Designing a minibinder against a Hyphomicrobiales HTH domain

The target is a DNA binding HTH domain-containing protein from Hyphomicrobiales.

Target sequence: MYLSGPEPRQFVDALVGLTAAQVERELILSTLHLSGGNRTHTAKMLGISIRTLRNKLSQYAREGIHIDIGADAL

Starting binder: PSLADRIREIRARYEAYVRDVLETFPPAEAAVLLALLYILALREMKRAVREFLGRVPDPERRRREREEAKEVARPFFDELARIVRRLAA

Backbone model:
Amino acid sequence: MYLSGPEPRQFVDALVGLTAAQVERELILSTLHLSGGNRTHTAKMLGISIRTLRNKLSQYAREGIHIDIGADAL
Amino acid sequence: PSLADRIREIRARYEAYVRDVLETFPPAEAAVLLALLYILALREMKRAVREFLGRVPDPERRRREREEAKEVARPFFDELARIVRRLAA
């Protein structure tokens, strides 16, 4: 079964195999960090309420989740 | 093949994803999607580094291979971060 058409290298191919929870977490954390840490701006960019963003960030903090940025993390 | 070669393969794939996003989405949406691609690329590269170096017993070679991998990846992450920040501003 073919899951993709003849068009090469669409960004959605990077999402194959990820759980919804993984995508959500990575999206929230990367958007926040790379946009300068502004929670109000991040919530607006993601189309979610600031309360929802705050709740998600609190959840990730309780789980010990953080992200590294840049090639030096290799 | 070297660890740097593996990183170049991953980088090439993510460079294509970045182009797709930039060609497809307006700036606000593109910024969010590129931030996601940044982290996914980093995660994939970190996994590749761990898997490759797990098979290299010599500490000097591990250090050399890791540094070369960082140098191959650095322009990609630096440029992508600049793009994301510009689009998000």

All structures and binding effects here are computed rather than measured, and they may be mistaken.

1. The first step makes two swaps in binder helix 1, Y14V and D20L, and predicted binding is greatly reduced. D20 hydrogen bonds to the backbone of target F11, which leucine's side chain cannot do; L20 only grazes target P6. V14 meets target F11 instead of A14, and binder Y17 loses target D13 and A14. The helix seems to shift, through either swap or both, and the starting binder remains the parent sequence.

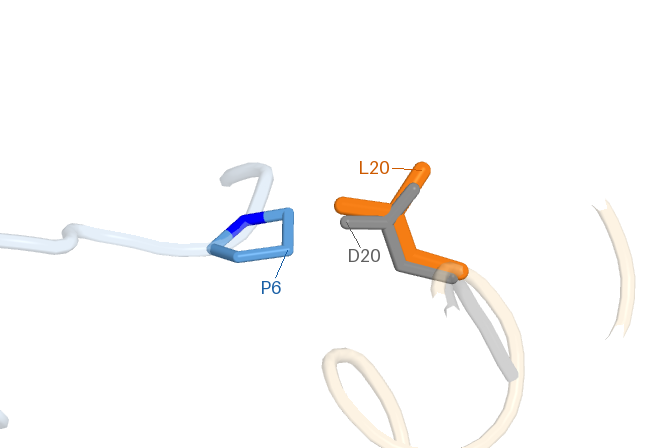
D20L near target P6, with the old binder laid onto the new pose; the old side chain is gray, the new one orange and target residues blue. Each close-up shows one of several predicted models, with close polar atoms joined by dashes; the text follows the consensus of the predictions, so the two can differ.

2. R74M, F77M and A81V together leave predicted binding essentially unchanged. Neutral M74 gives up the salt bridge to target D72, M77 takes over the contact with target A71, and position 81 still just brushes target L34. The bridge looks dispensable, unless gains such as binder Y38 reaching target H33 compensate. None of these swaps is kept.

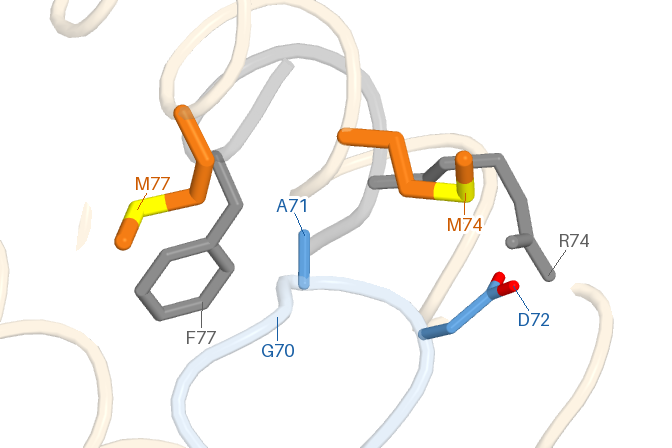
R74M and F77M with target G70, A71 and D72.

3. With V32P alone, the predicted effect is positive. Valine lies against target L27, M45 and L46, which proline touches only lightly, while binder A35 gains target T31. Proline is often comfortable near the start of a helix and may help seat helix 2, since its own contacts do not explain the gain. P32 enters the parent sequence.

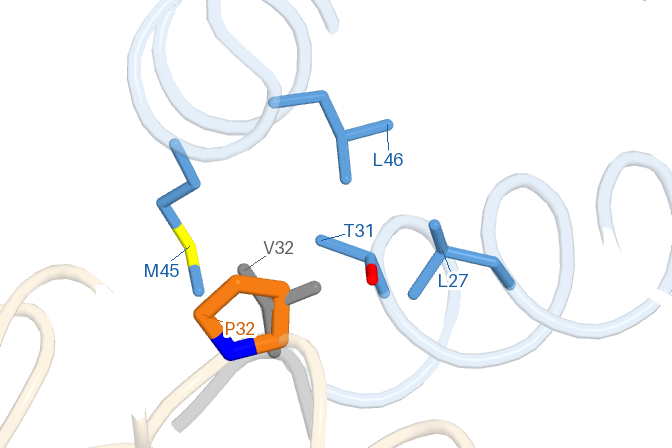
V32P with target L27, T31, M45 and L46.

4. A88L makes no appreciable difference to predicted binding. Leucine retains alanine's backbone hydrogen bond to target H41 and its contact with target M45, and also reaches target L34 and S35. There is evidently room here, but filling it earns nothing, so A88 stays.

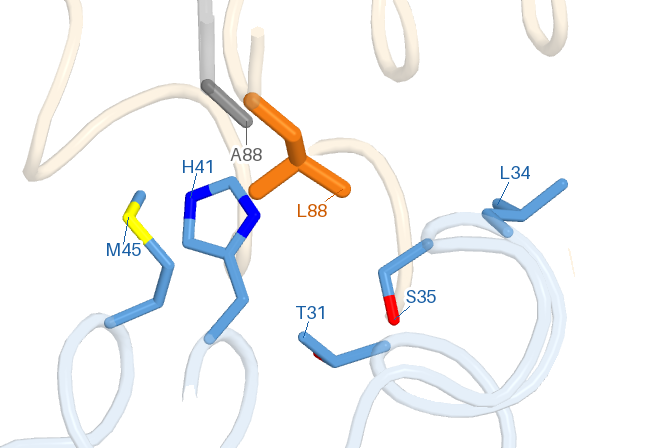
A88L with target T31, L34, S35, H41 and M45.

5. Next come F25L, P32M and L36M, with a strongly negative predicted effect. The smaller L25 no longer reaches target F11, and binder D20 loses its hydrogen bond to that residue's backbone. M32 settles against target L27, and M36 trades target E26 for L15 and V23. A loosened hold around target F11 is a plausible cause, though no swap is isolated. All are dropped.

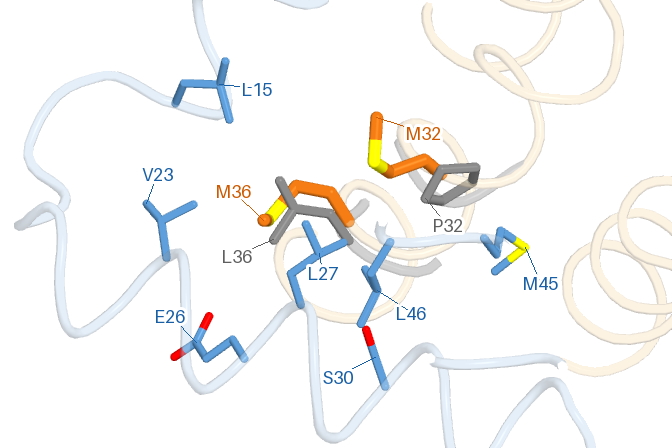
L36M and P32M with target L15, V23, E26, L27, S30, M45 and L46.

6. Predicted binding is sharply reduced by A31L and K46P, and the complex cannot be modelled reliably. In the parent sequence, A31 lies at the edge of target M45, while K46 pairs with target D68 and rests against L74. Proline removes that charge and, this deep in helix 2, probably disrupts the backbone. The parent sequence stands.

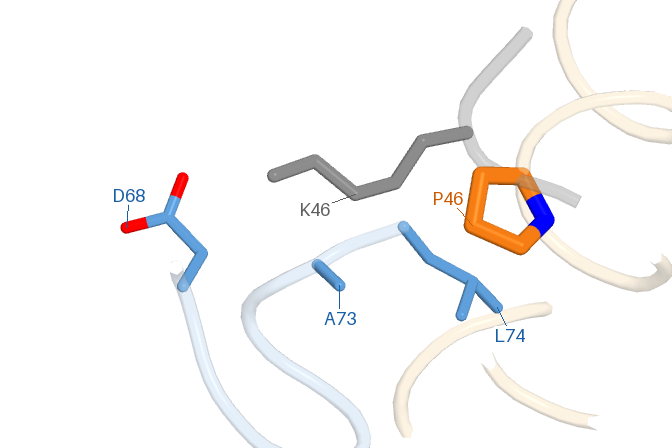
K46P with target D68, A73 and L74.

7. For A35V, L40M and K46F, the predicted effect is also strongly negative, with no dependable placement of the binder. A35 sits close against target S30 and T31, where branched valine may not fit. L40 normally covers target A14 and L18, and F46 cannot form the salt bridge to target D68. Any of these could matter, and all are discarded.

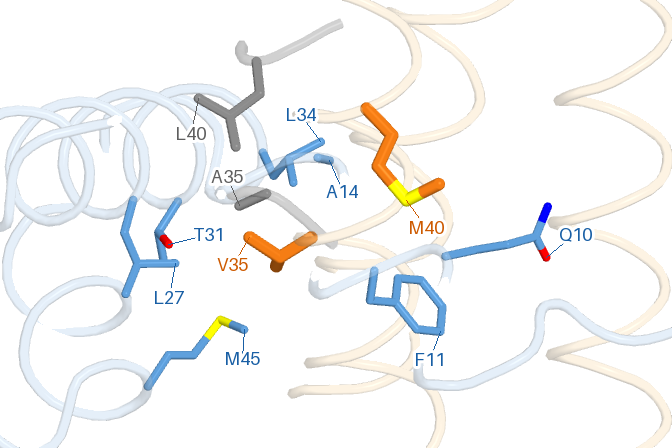
A35V and L40M with target Q10, F11, A14, L27, T31, L34 and M45.

8. Combining A31V, A69Q and A88E greatly reduces predicted binding and leaves the binding mode unresolved. The three alanines sit by target M45, L74, and H41 with M45, respectively. Position 88 has already accepted leucine, so bulk alone there is an unlikely cause; its new charge or crowding at the other sites could be. The alanines are retained.

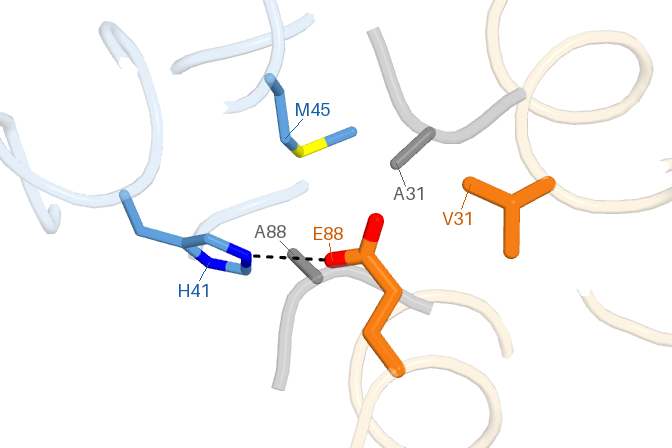
A88E and A31V with target H41 and M45.

9. L42I, R43S and A81G bring a large fall in predicted binding, again without a trustworthy complex. L42 nestles among target I69, A73 and L74, and isoleucine branches differently. Serine cannot replace R43's salt bridge to target E26, and glycine may weaken helix 3. The causes cannot be separated, and the parent sequence is kept.

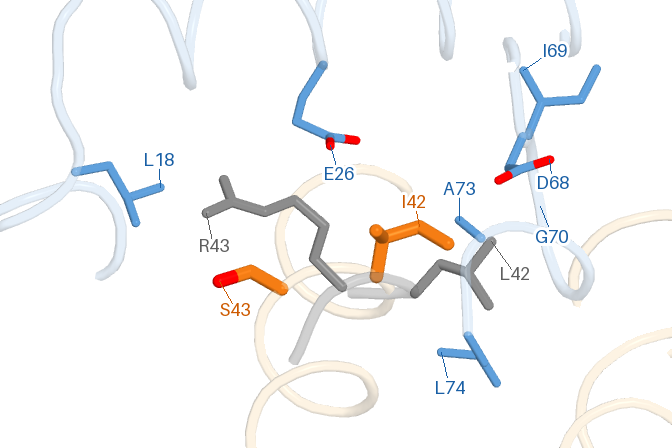
L42I and R43S with target L18, E26, D68, I69, G70, A73 and L74.

10. After E44A and R85L, predicted binding is improved. R85 by now only skims target L34, whereas leucine rests against target S35, and the backbone of binder L36 gains a hydrogen bond to target S30. Position 44 stays clear of the target, so any contribution is presumably indirect, perhaps through alanine's preference for helices. Both swaps are carried forward.

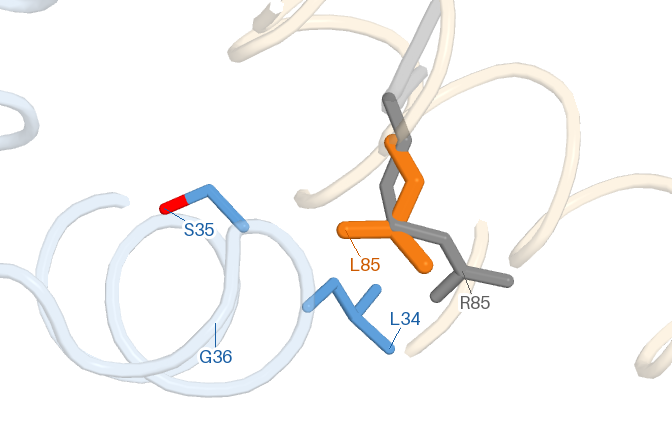
R85L with target L34, S35 and G36.

11. The predicted effect of D20R, P32I and I39R is strongly negative. R39 gains a salt bridge to target E26 and a hydrogen bond to the backbone of target D68, and I32 contacts target L27 instead of T31 and L46. But R20 loses the bond to target F11, and binder Y17 releases target R9, D13 and A14. As in step 1, replacing D20 accompanies a loosened helix 1, which may outweigh the new polar contacts. Nothing is kept.

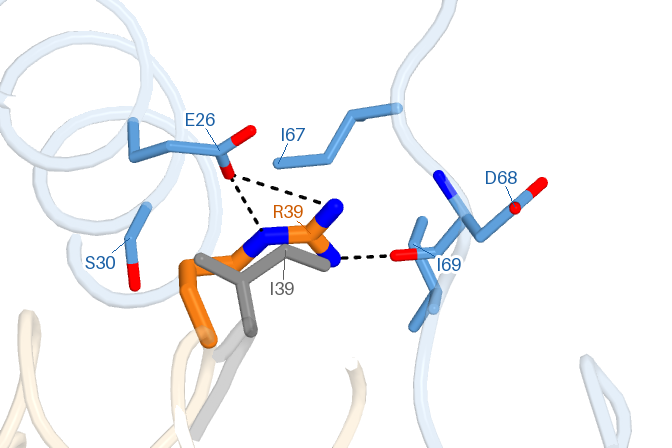
I39R with target E26, S30, I67, D68 and I69.

12. With A31F, F77L and L85I, predicted binding is much reduced. F31 presses against target T31 and M45, L77 still meets target A71, and I85 loses target S35. Binder A35 and L36 both give up interactions with target S30, and binder R43 comes near the like-charged target R25. The bulky ring may displace helix 2, though it is not tested alone. The parent sequence stays.

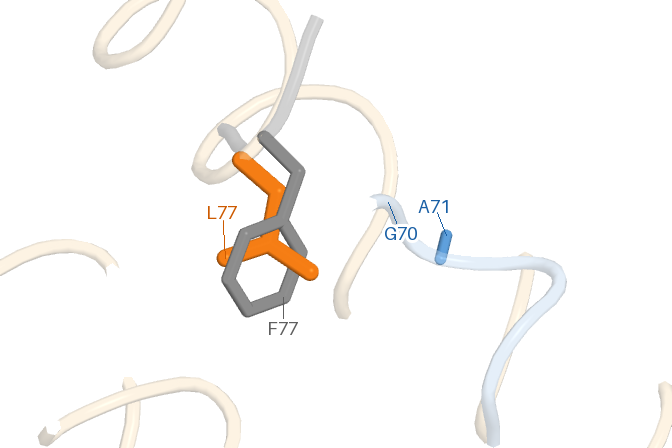
F77L with target G70 and A71.

13. The single swap R61E has a large negative predicted effect and is dropped. Neither side chain makes a lasting contact with the target, and the only interface loss is the backbone hydrogen bond from binder L36 to target S30. The contacts hardly explain so large a change; the charge reversal may act on the binder's own fold or its overall electrostatics.

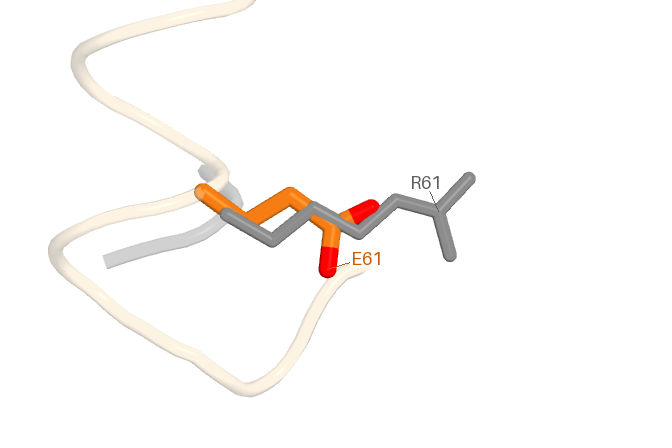
R61E, with no target residue close enough to be drawn.

14. L37V, also alone, sharply reduces predicted binding, and no reliable complex emerges. L37 makes only glancing contact with target F11 and A14. Valine is shorter and less suited to a helix, so it may undermine the binder packing that supports this patch. Leucine stays.

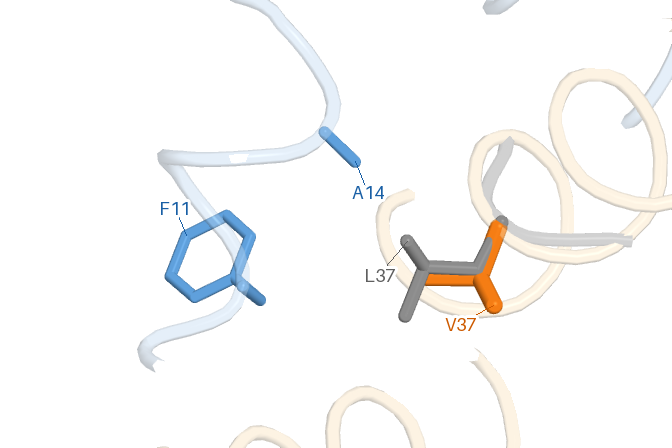
L37V with target F11 and A14, the variant laid onto the earlier design's pose.

15. L40I and K70R are chemically conservative, yet predicted binding is greatly reduced. I40 trades target L18 for F11, while binder Y14 loses target A14 and binder Y17 loses target R9 and D13. R70 gains a hydrogen bond to the backbone of target L74 but leaves D72. Isoleucine's branching might disturb neighbouring helix 1, although either swap could be responsible. Neither is adopted.

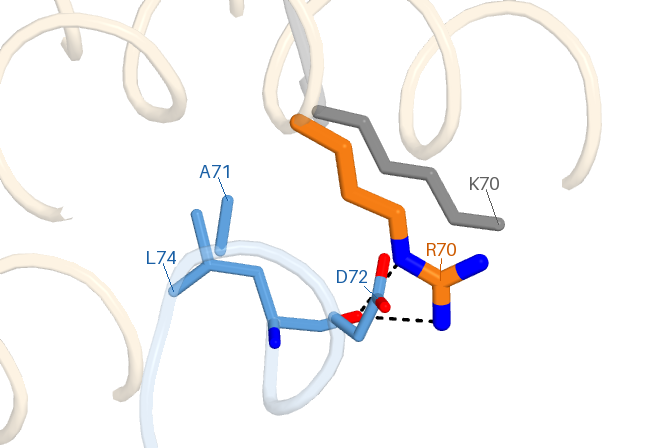
K70R with target A71, D72 and L74.

16. A28G, I39G and L85R together give improved predicted binding. G39 gives up isoleucine's packing against target E26, S30 and I67, and its backbone hydrogen bonds to S30 in place of binder L36. Binder L36, Y38 and L40 gain target V23, H33 and E26, respectively, suggesting that helix 2 settles closer. The restored R85 bonds to the backbone of target L34, while G28 makes no stable contact. The credit cannot be divided, and all three enter the parent sequence.

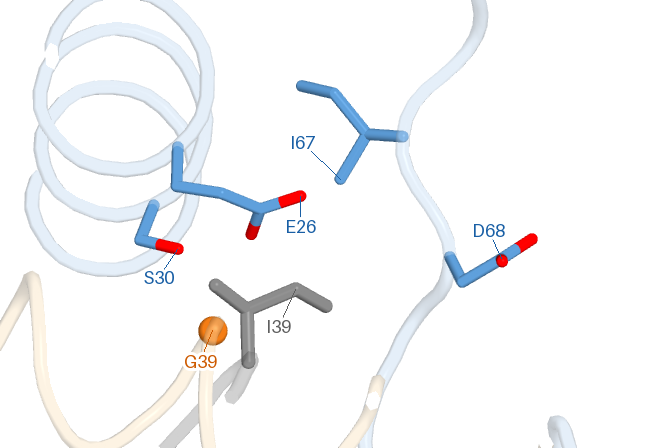
I39G with target E26, S30, I67 and D68.

17. The predicted effect of G39T and L40F is negative. Threonine hydrogen bonds to target E26 but lacks glycine's backbone bond to S30, and phenylalanine adds target L15 to leucine's contacts. Meanwhile binder Y14, A35 and L36 lose target A14, T31 and V23, respectively. The added bulk probably shifts the fit, and neither swap is kept.

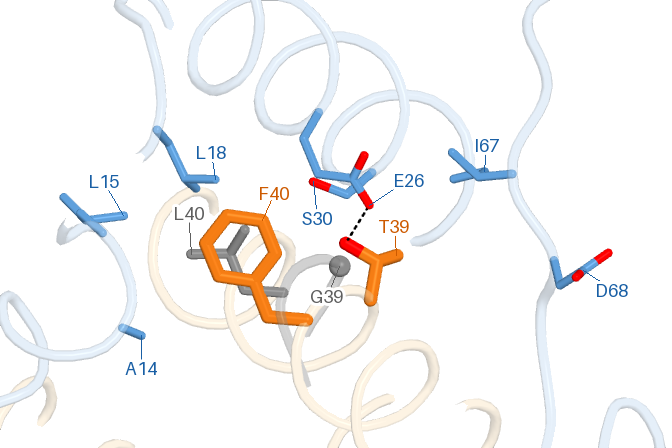
L40F and G39T with target A14, L15, L18, E26, S30, I67 and D68.

18. Predicted binding is reduced by P32L and A88R. R88 hydrogen bonds to target S35, H41 and the backbone of L34. L32 touches target M45 just as proline does, but binder A35 loses target T31, the contact that arrived with proline in step 3. Losing proline may therefore cost more than arginine supplies, though the pair is not separated. Both are dropped.

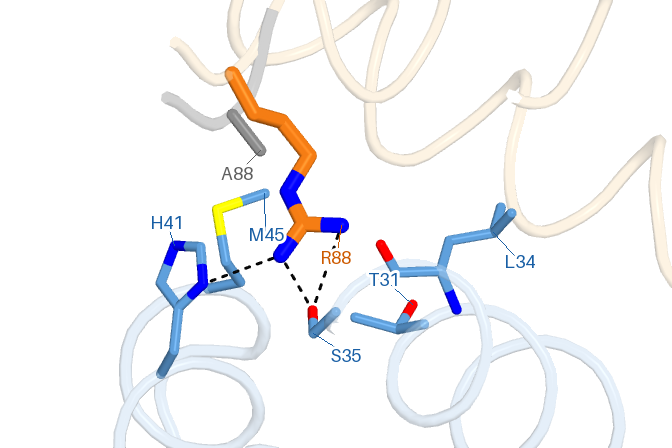
A88R with target T31, L34, S35, H41 and M45.

The best design is the one from step 16, with a confidently modelled interface and predicted binding much improved over the start. It carries A28G, V32P, I39G and E44A, with position 85 back to arginine.

Final binder: PSLADRIREIRARYEAYVRDVLETFPPGEAAPLLALLYGLALRAMKRAVREFLGRVPDPERRRREREEAKEVARPFFDELARIVRRLAA

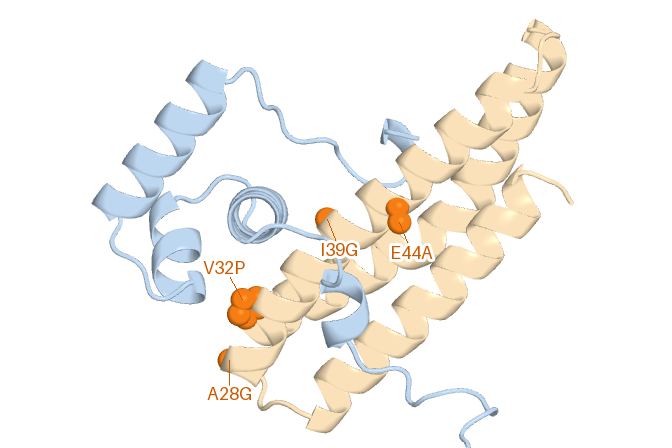
The final complex, with the target pale blue, the binder pale orange and side chains that differ from the start as orange spheres.

Around target F11 and A14, the predictions favor an aromatic and aliphatic cover from binder Y14, Y17, V21, F25, L33 and L40, with D20 bonding to the F11 backbone and L37 in support. Along the target helix bearing L27 and S30, they favor a close approach: small A35 and G39 with backbone bonds to S30, flanked by hydrophobic L36 and Y38, and proline at binder position 32.

The target's tail is held by hydrophobic binder L42, M45, V49 and F77 and by basic K46, R66, K70 and R74. K46 and R74 pair with target D68 and D72, though the latter bridge appears less necessary. Binder V84, R85 and A88 complete the interface at target L34, H41 and M45, where alanine at 88 suffices.

The predictions argue most directly against valine at binder position 37 and glutamate at 61. Replacing binder D20, P32, L40 or K46, or enlarging A31, also fares poorly, although only combined swaps test these. Extra side-chain contacts are not enough when the helices lose their modelled fit around target F11 and S30.